# Tuning a minibinder against a GSKIP domain-containing protein

The surface covered by this binder centred on an exposed β-strand edge of a GSKIP domain-containing protein from Aureobasidium. The edge offered backbone hydrogen bonds, while nearby strands, helices and loops presented a mix of nonpolar and charged side chains. The 76-residue starting design laid its fourth strand along this edge and its helix against the adjoining sheet.

Target sequence: MTYEPPEGTVLPTNTFASDLAEISGIRDQILANGFALFPDRSTIEVIVMSAEFPETGWYGARLVDISDRHLLLGRQFAQAVPEALGQLLQETCDAIRDSYLLQNYRSLYPSLT

Starting binder: MSNEPQFLKRIEINGYTADVYVELENGFATVTLVTPEGDTLTLQFNAEKYSSPEEFLEDRLPIVEDYFEEFVEEIA

Structure prediction before any mutation:
């Protein structure tokens, strides 16, 4: 069996290259938020995905711990990469807000921790 | 040097097959998985510590396979 691509195979277009600078900035902010949310994890990364099906195309962004392949945040899909990254960024912002609110509760009632 | 996607290997997960291409550019790895039917999954990883597509894939193949498995469940 040969492992060479079939003759006439067209490599997929790299859909991530068109907005690399914008995507990189959003990824950096997501990572900063992720380190704040999960300080005990040392290998947090953002994975961007694009899937092409005959009837639909969709994009996703996920915050993962690469060392154990655990998904931390990012279950939603979008119609474009910047939108998927924006959704993940919003998830991290919401989680930080909720964590801050929980931390204030614990500060007011330290005997319950 | 060439920044074009490099065919590295063919994988099989749960009876589904894909050709795996990797391109390293600007500190990122773009991984493209293409099925015989032409369905594609593209993943982008931080790859600053890797000097070649082969080195990246050797280290990250398990998580690439995880996402391919999820992808094929969506098309099943």

All structures and binding outcomes described here were computed rather than measured. Each mutant was made from the baseline, the best design so far, and its substitutions were kept only if it outranked that baseline.

## F45L/D66E/F71S

In the starting binder, Phe45 rested on target Ile47, Asp66 formed a salt bridge with target Arg69, and Phe71 lay against target Ala51 and Phe53. The predicted effect of replacing all three was to weaken binding.

Leu45 and Glu66 kept their partners, but Ser71 reached only Phe53, which other binder residues now also touched. Losing aromatic bulk probably hurt, although no single substitution could be blamed.

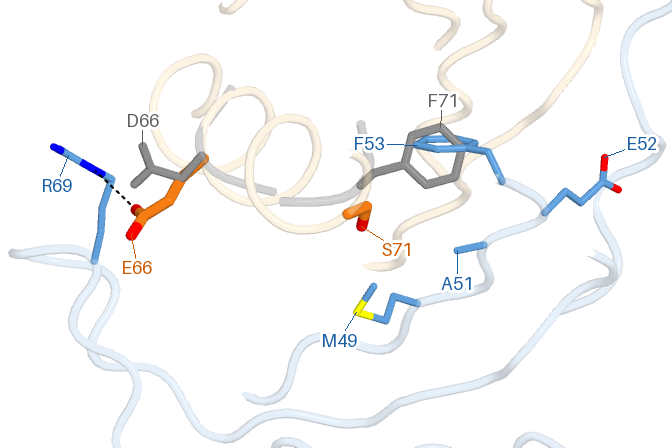
F71S and D66E near target Ala51, Phe53 and Arg69, with old side chains gray, new ones orange and target residues blue. Only one of the repeated predictions is pictured each time, with dashes for its possible hydrogen bonds; the description keeps to bonds found in a majority of the models.

## F7Y/L43Q/F45G/N46S

Binder Phe7 touched target Tyr3 and Pro5. On the fourth strand, Leu43 and Phe45 covered target Met49 and Ile47, while Asn46 grazed target Arg27 and Glu45. In summary, the mutant was a predicted setback.

All four new residues made only faint contact, and binder Gln44 lost its hydrogen bond to target Arg27. Glutamine and glycine probably left the target's nonpolar patch poorly covered, and glycine may also have loosened the strand.

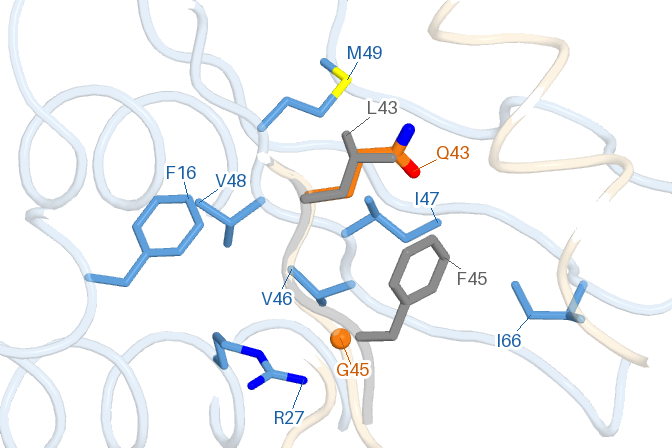
L43Q and F45G beside target Val46, Ile47, Val48 and Met49.

## E23L/R60N/Y67F

Binder Glu23 brushed target Asn14, Arg60 paired with target Glu45 and touched Ile66, and Tyr67 lay across target Ile47, Met49 and Arg62. The bottom line was poorer predicted binding.

Phe67 retained the tyrosine's partners, whereas Leu23 made no lasting contact and Asn60 scarcely reached Ile66. The lost salt bridge was a plausible cause.

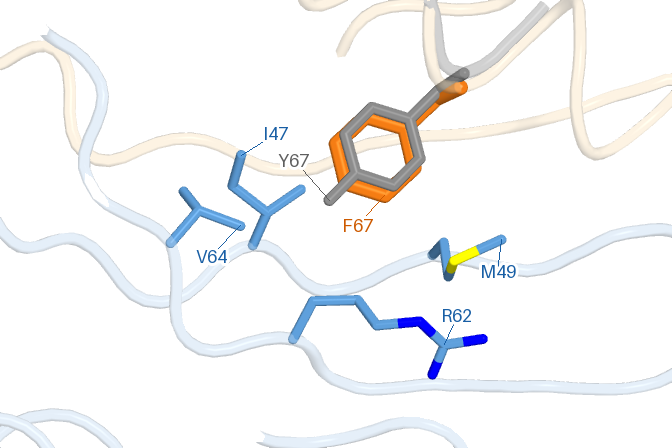
Y67F among target Ile47, Met49, Arg62 and Val64.

## F7V/D19S/L43I

Binder Phe7 met target Tyr3 and Pro5, Asp19 had no regular partner, and Leu43 touched target Met49. These substitutions left predicted binding about as it was, so none was kept.

Ile43 still met Met49, while Val7 and Ser19 stood clear of the target. The contacts of Phe7 therefore seemed dispensable.

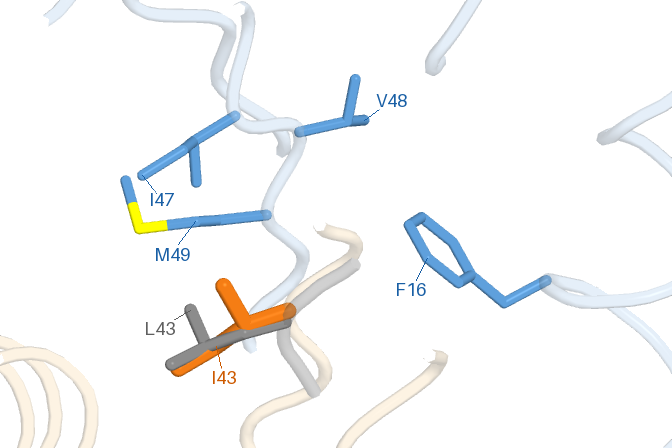
L43I near target Phe16, Ile47 and Met49.

## Q44W/I63V/Y67W/I75A

Binder Gln44 touched target Phe16, hydrogen-bonded to Arg27 and paired backbones with Val48. From the helix, Ile63 contacted target Ile47, Ile66 and Arg69; Tyr67, target Ile47, Met49 and Arg62; and Ile75, target Phe53. Overall, the prediction was a severe setback.

The mutant could not be placed reliably on the target. Two bulky tryptophans may have crowded the interface while the smaller valine and alanine thinned its packing.

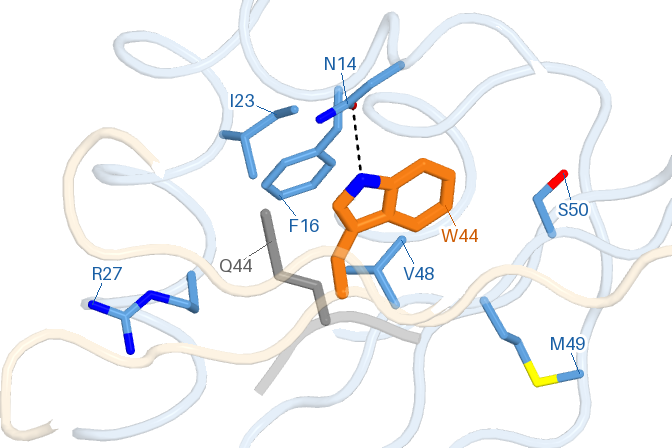
Q44W with target Phe16, Arg27 and Val48.

## F45K/E70M/E74R

Binder Phe45 covered target Ile47, Glu70 formed a salt bridge with target Arg62, and Glu74 skimmed target Phe53 and Trp58. The result was much poorer predicted binding.

No dependable binding arrangement emerged. Placing a charge beside nonpolar Ile47 while removing the acidic partner of Arg62 offered a likely explanation.

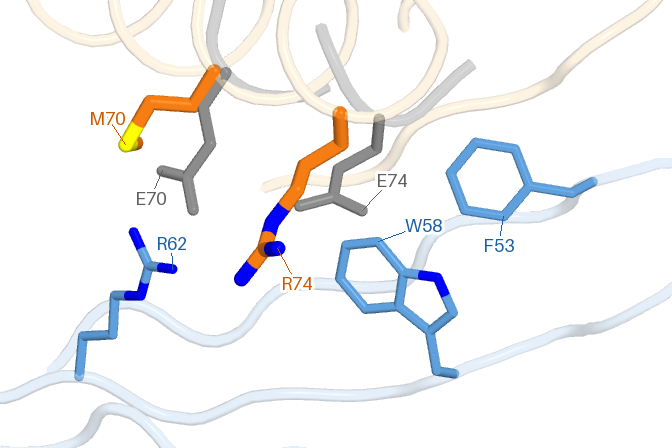
E70M and E74R, laid onto the baseline's pose, near target Phe53, Trp58 and Arg62.

## N26Q/Y67L/E70L

Binder Asn26 touched target Leu20 from a loop, Tyr67 spanned target Ile47, Met49 and Arg62, and Glu70 paired with that same arginine. What these substitutions did in the model was weaken binding.

Gln26 kept its contact, but Leu67 reached only Ile47 and Leu70 had no consistent partner. Although binder Ile63 gained target Val64, this apparently could not offset losing the ring and the salt bridge.

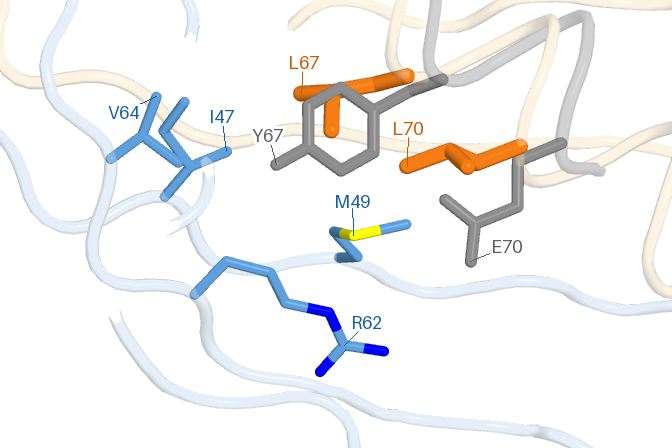
Y67L and E70L facing target Ile47, Met49 and Arg62.

## P5K/R10Q/R60E/Y67W

Binder Pro5 grazed target Leu11, and Arg10 had no lasting contact. Arg60 engaged target Glu45 and Ile66, while Tyr67 covered target Ile47, Met49 and Arg62. Taken together, the changes were a large predicted setback.

The modelled complex was too uncertain to interpret. Glu60 may have repelled target Glu45, and tryptophan, present at position 67 in a second badly ranked mutant, may have been too large.

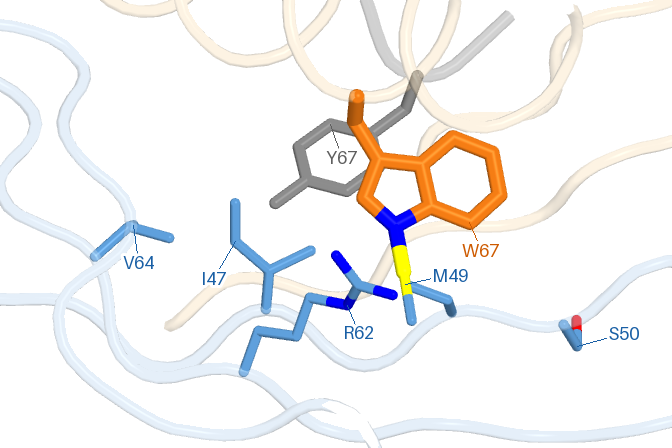
Y67W beside target Ile47, Met49, Arg62 and Val64.

## Y21F/F28R/T30I

Binder Tyr21 leaned on target Leu11, Phe28 on target Leu20 and Arg27, and Thr30 on target Asn14 and Phe16. On balance, predicted binding was essentially unaffected, and the baseline stayed.

Phe21 added target Pro12, Ile30 lost steady contact, and Arg28 sat near the like charge of target Arg27. Gains elsewhere, binder Phe45 with target Ile66 and binder Phe71 with target Trp58, may have helped offset the costs.

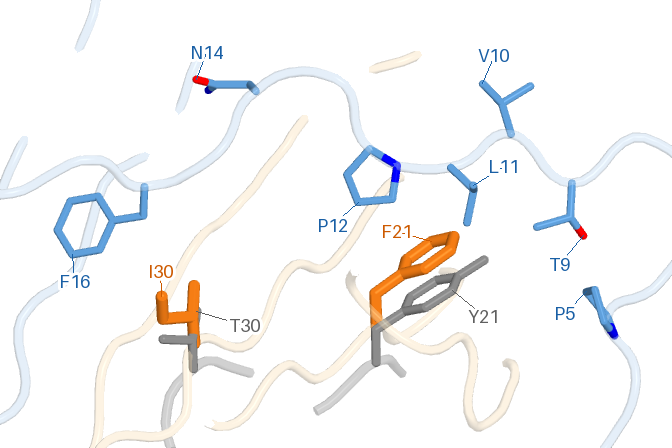
Y21F and T30I near target Leu11, Pro12, Asn14 and Phe16.

## R10I/I63L/Y67V/F71N

Binder Arg10 lay outside the interface. Along the helix, Ile63 met target Ile47, Ile66 and Arg69; Tyr67, target Ile47, Met49 and Arg62; and Phe71, target Ala51 and Phe53. The computed effect was to weaken binding greatly.

Ile10 remained uninvolved, Leu63 lost Ile66, Val67 hardly reached the target, and Asn71 touched target Trp58 instead of the earlier pair. Removing both rings probably stripped the helix of much of its nonpolar grip.

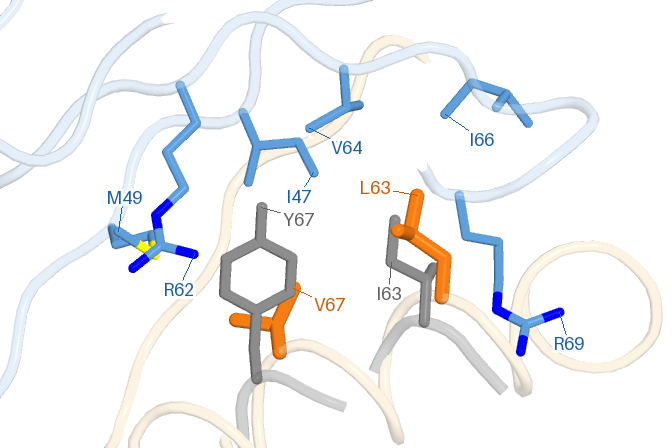
I63L and Y67V opposite target Ile47, Met49, Ile66 and Arg69.

## F7R/E23K/N46Q

Binder Phe7 rested on target Tyr3 and Pro5, while Glu23 lightly touched target Asn14, and Asn46 target Arg27 and Glu45. In short, the change was predicted to be neutral and was not retained.

Arg7 and Lys23 found no regular partners, and Gln46 made only glancing contacts. These positions appeared peripheral enough to tolerate quite different chemistry.

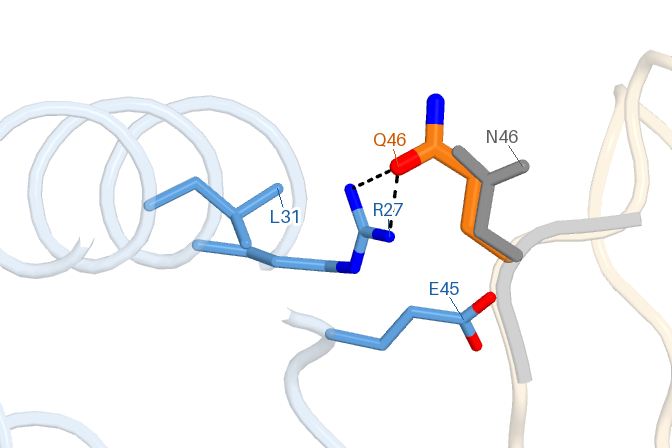
N46Q near target Arg27, Leu31 and Glu45.

## Y21H/N46Q/I63L

Binder Tyr21 contacted target Leu11, Asn46 brushed target Arg27 and Glu45, and Ile63 sat among target Ile47, Ile66 and Arg69. The bottom line was little change in predicted binding, so the starting design remained the baseline.

His21 let go of Leu11, Gln46 stayed marginal, and Leu63 kept Ile47 and Arg69. This tolerance of leucine suggested that the large loss with R10I/I63L/Y67V/F71N came mainly from its other substitutions.

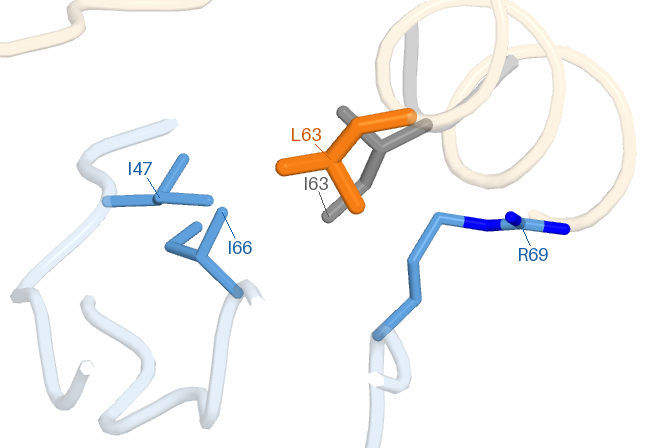
I63L among target Ile47, Ile66 and Arg69.

## T32L/T42L/D66W

Binder Thr32 touched target Pro12, Thr42 met target Phe16 and paired backbones with Ser50, and Asp66 formed a salt bridge with target Arg69. These replacements were predicted to weaken binding sharply.

The model gave no trustworthy placement. Tryptophan could not supply the salt bridge, and two leucines may have fitted poorly beside the paired strands, but these possibilities could not be separated.

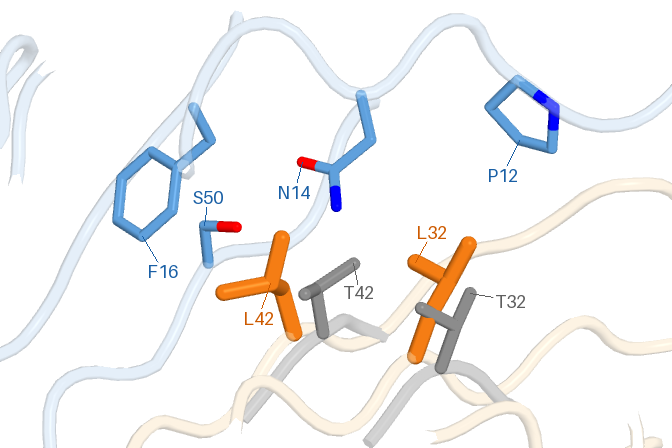
T42L and T32L beside target Pro12, Phe16 and Ser50.

## T40V/L41G/I75V

Binder Thr40 touched target Pro12 and paired backbones with Glu52, Leu41 lay on target Met49, and Ile75 on target Phe53. The mutant amounted to a predicted setback.

Val40 kept the backbone bond but lost Pro12, Val75 kept Phe53, and Gly41 lost Met49. Despite new contacts elsewhere, glycine probably cost both packing and strand rigidity.

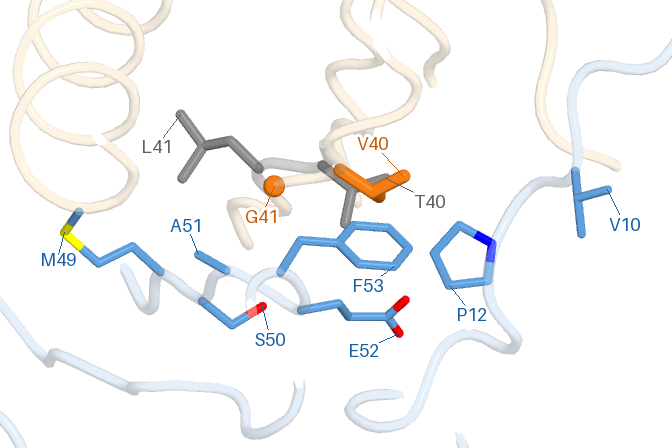
T40V and L41G along target Met49, Ser50, Ala51 and Glu52.

## L41F/P62V/I63L/E74L

Binder Leu41 contacted target Met49, Pro62 target Arg69, and Ile63 target Ile47, Ile66 and Arg69. Glu74 only skirted target Phe53 and Trp58. The net result was poorer predicted binding.

Phe41 spread across target Met49 to Ala51, Val62 kept Arg69, and Leu74 settled on Trp58, but Leu63 retained only Arg69. The mixed contacts gave no clear explanation, though the helix may have been displaced from Ile47.

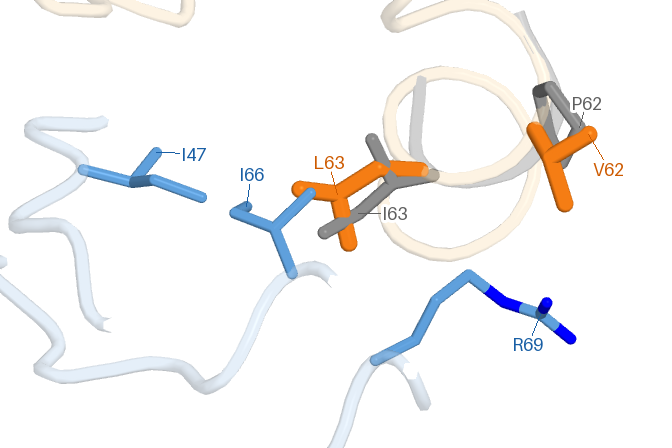
I63L and P62V near target Ile47, Ile66 and Arg69.

## Y21W/T42K/F45M

Binder Tyr21 touched target Leu11, Thr42 met target Phe16 and the backbone of Ser50, and Phe45 covered target Ile47. The predicted effect was to strengthen binding, and this mutant became the baseline.

Lys42 and Met45 kept their predecessors' partners, while Trp21 had no steady contact and binder Asn26 eased away from target Leu20. The contacts did not explain the gain. Flexible, unbranched side chains may simply have fitted better along the strand.

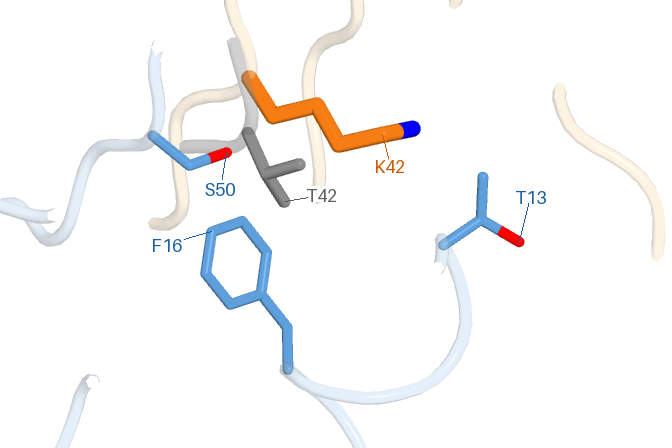
T42K with target Thr13, Phe16 and Ser50.

## N26D/F28E/Y67F/E69R

In the new baseline, Asn26 grazed target Leu20, Phe28 rested on target Leu20 and Arg27, and Tyr67 covered target Ile47, Met49 and Arg62. Binder Glu69 had no regular partner. In summary, the mutant was a predicted improvement, and all four substitutions were kept.

Glu28 formed a salt bridge with target Arg27, Phe67 preserved the ring's contacts, and binder Asp26 and Arg69 made no lasting contact. Elsewhere, some packing was gained and some lost. The new charge pair was a plausible contributor, but it was not tested alone, and arginine at position 28 had been tolerated in another combination.

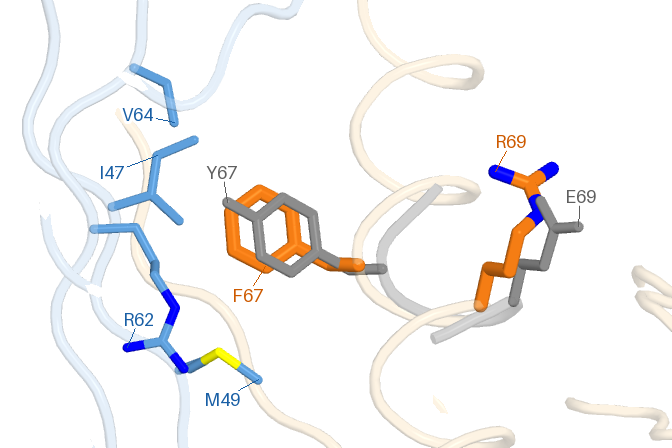
Y67F and E69R shown with target Ile47, Met49, Arg62 and Val64.

## Y21W/N26D/F28E/T42K/F45M/Y67F/E69R

The best design overall carried these seven substitutions. It ranked above the starting design, and its interface was predicted with confidence.

Final binder: MSNEPQFLKRIEINGYTADVWVELEDGEATVTLVTPEGDTLKLQMNAEKYSSPEEFLEDRLPIVEDFFREFVEEIA

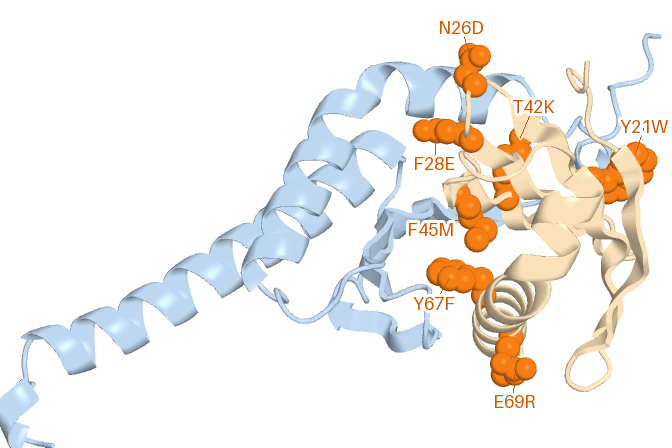
The whole final complex, with the target pale blue, the binder pale orange and side chains that differ from the start as orange spheres.

## What the target wanted from a binder

The predictions favored an intact strand pairing, with binder positions 40, 42 and 44 bonded to the backbones of target Glu52, Ser50 and Val48. Between and beside these, nonpolar side chains at 41, 43 and 45 covered target Met49 and Ile47. The final design used two leucines and a methionine there, with Lys42 against target Phe16.

On the binder's helix, they favored an aliphatic residue at 63, a phenyl-sized ring at 67 over target Ile47 and Met49, and phenylalanine at 71 against target Ala51 and Phe53. Around this core, acidic residues at binder positions 28, 66 and 70 matched target Arg27, Arg69 and Arg62. Binder Arg60 also seemed worth keeping, although its salt bridge was absent from the final model. Positions 7, 21 and 46 appeared permissive.

Because substitutions always came in groups, the warnings remained inferences. The predictions argued against glycine in the pairing strand, polar or charged residues over the nonpolar patch, tryptophan or aliphatic residues at 67, small polar residues at 71, and removal of the acids facing the target's arginines.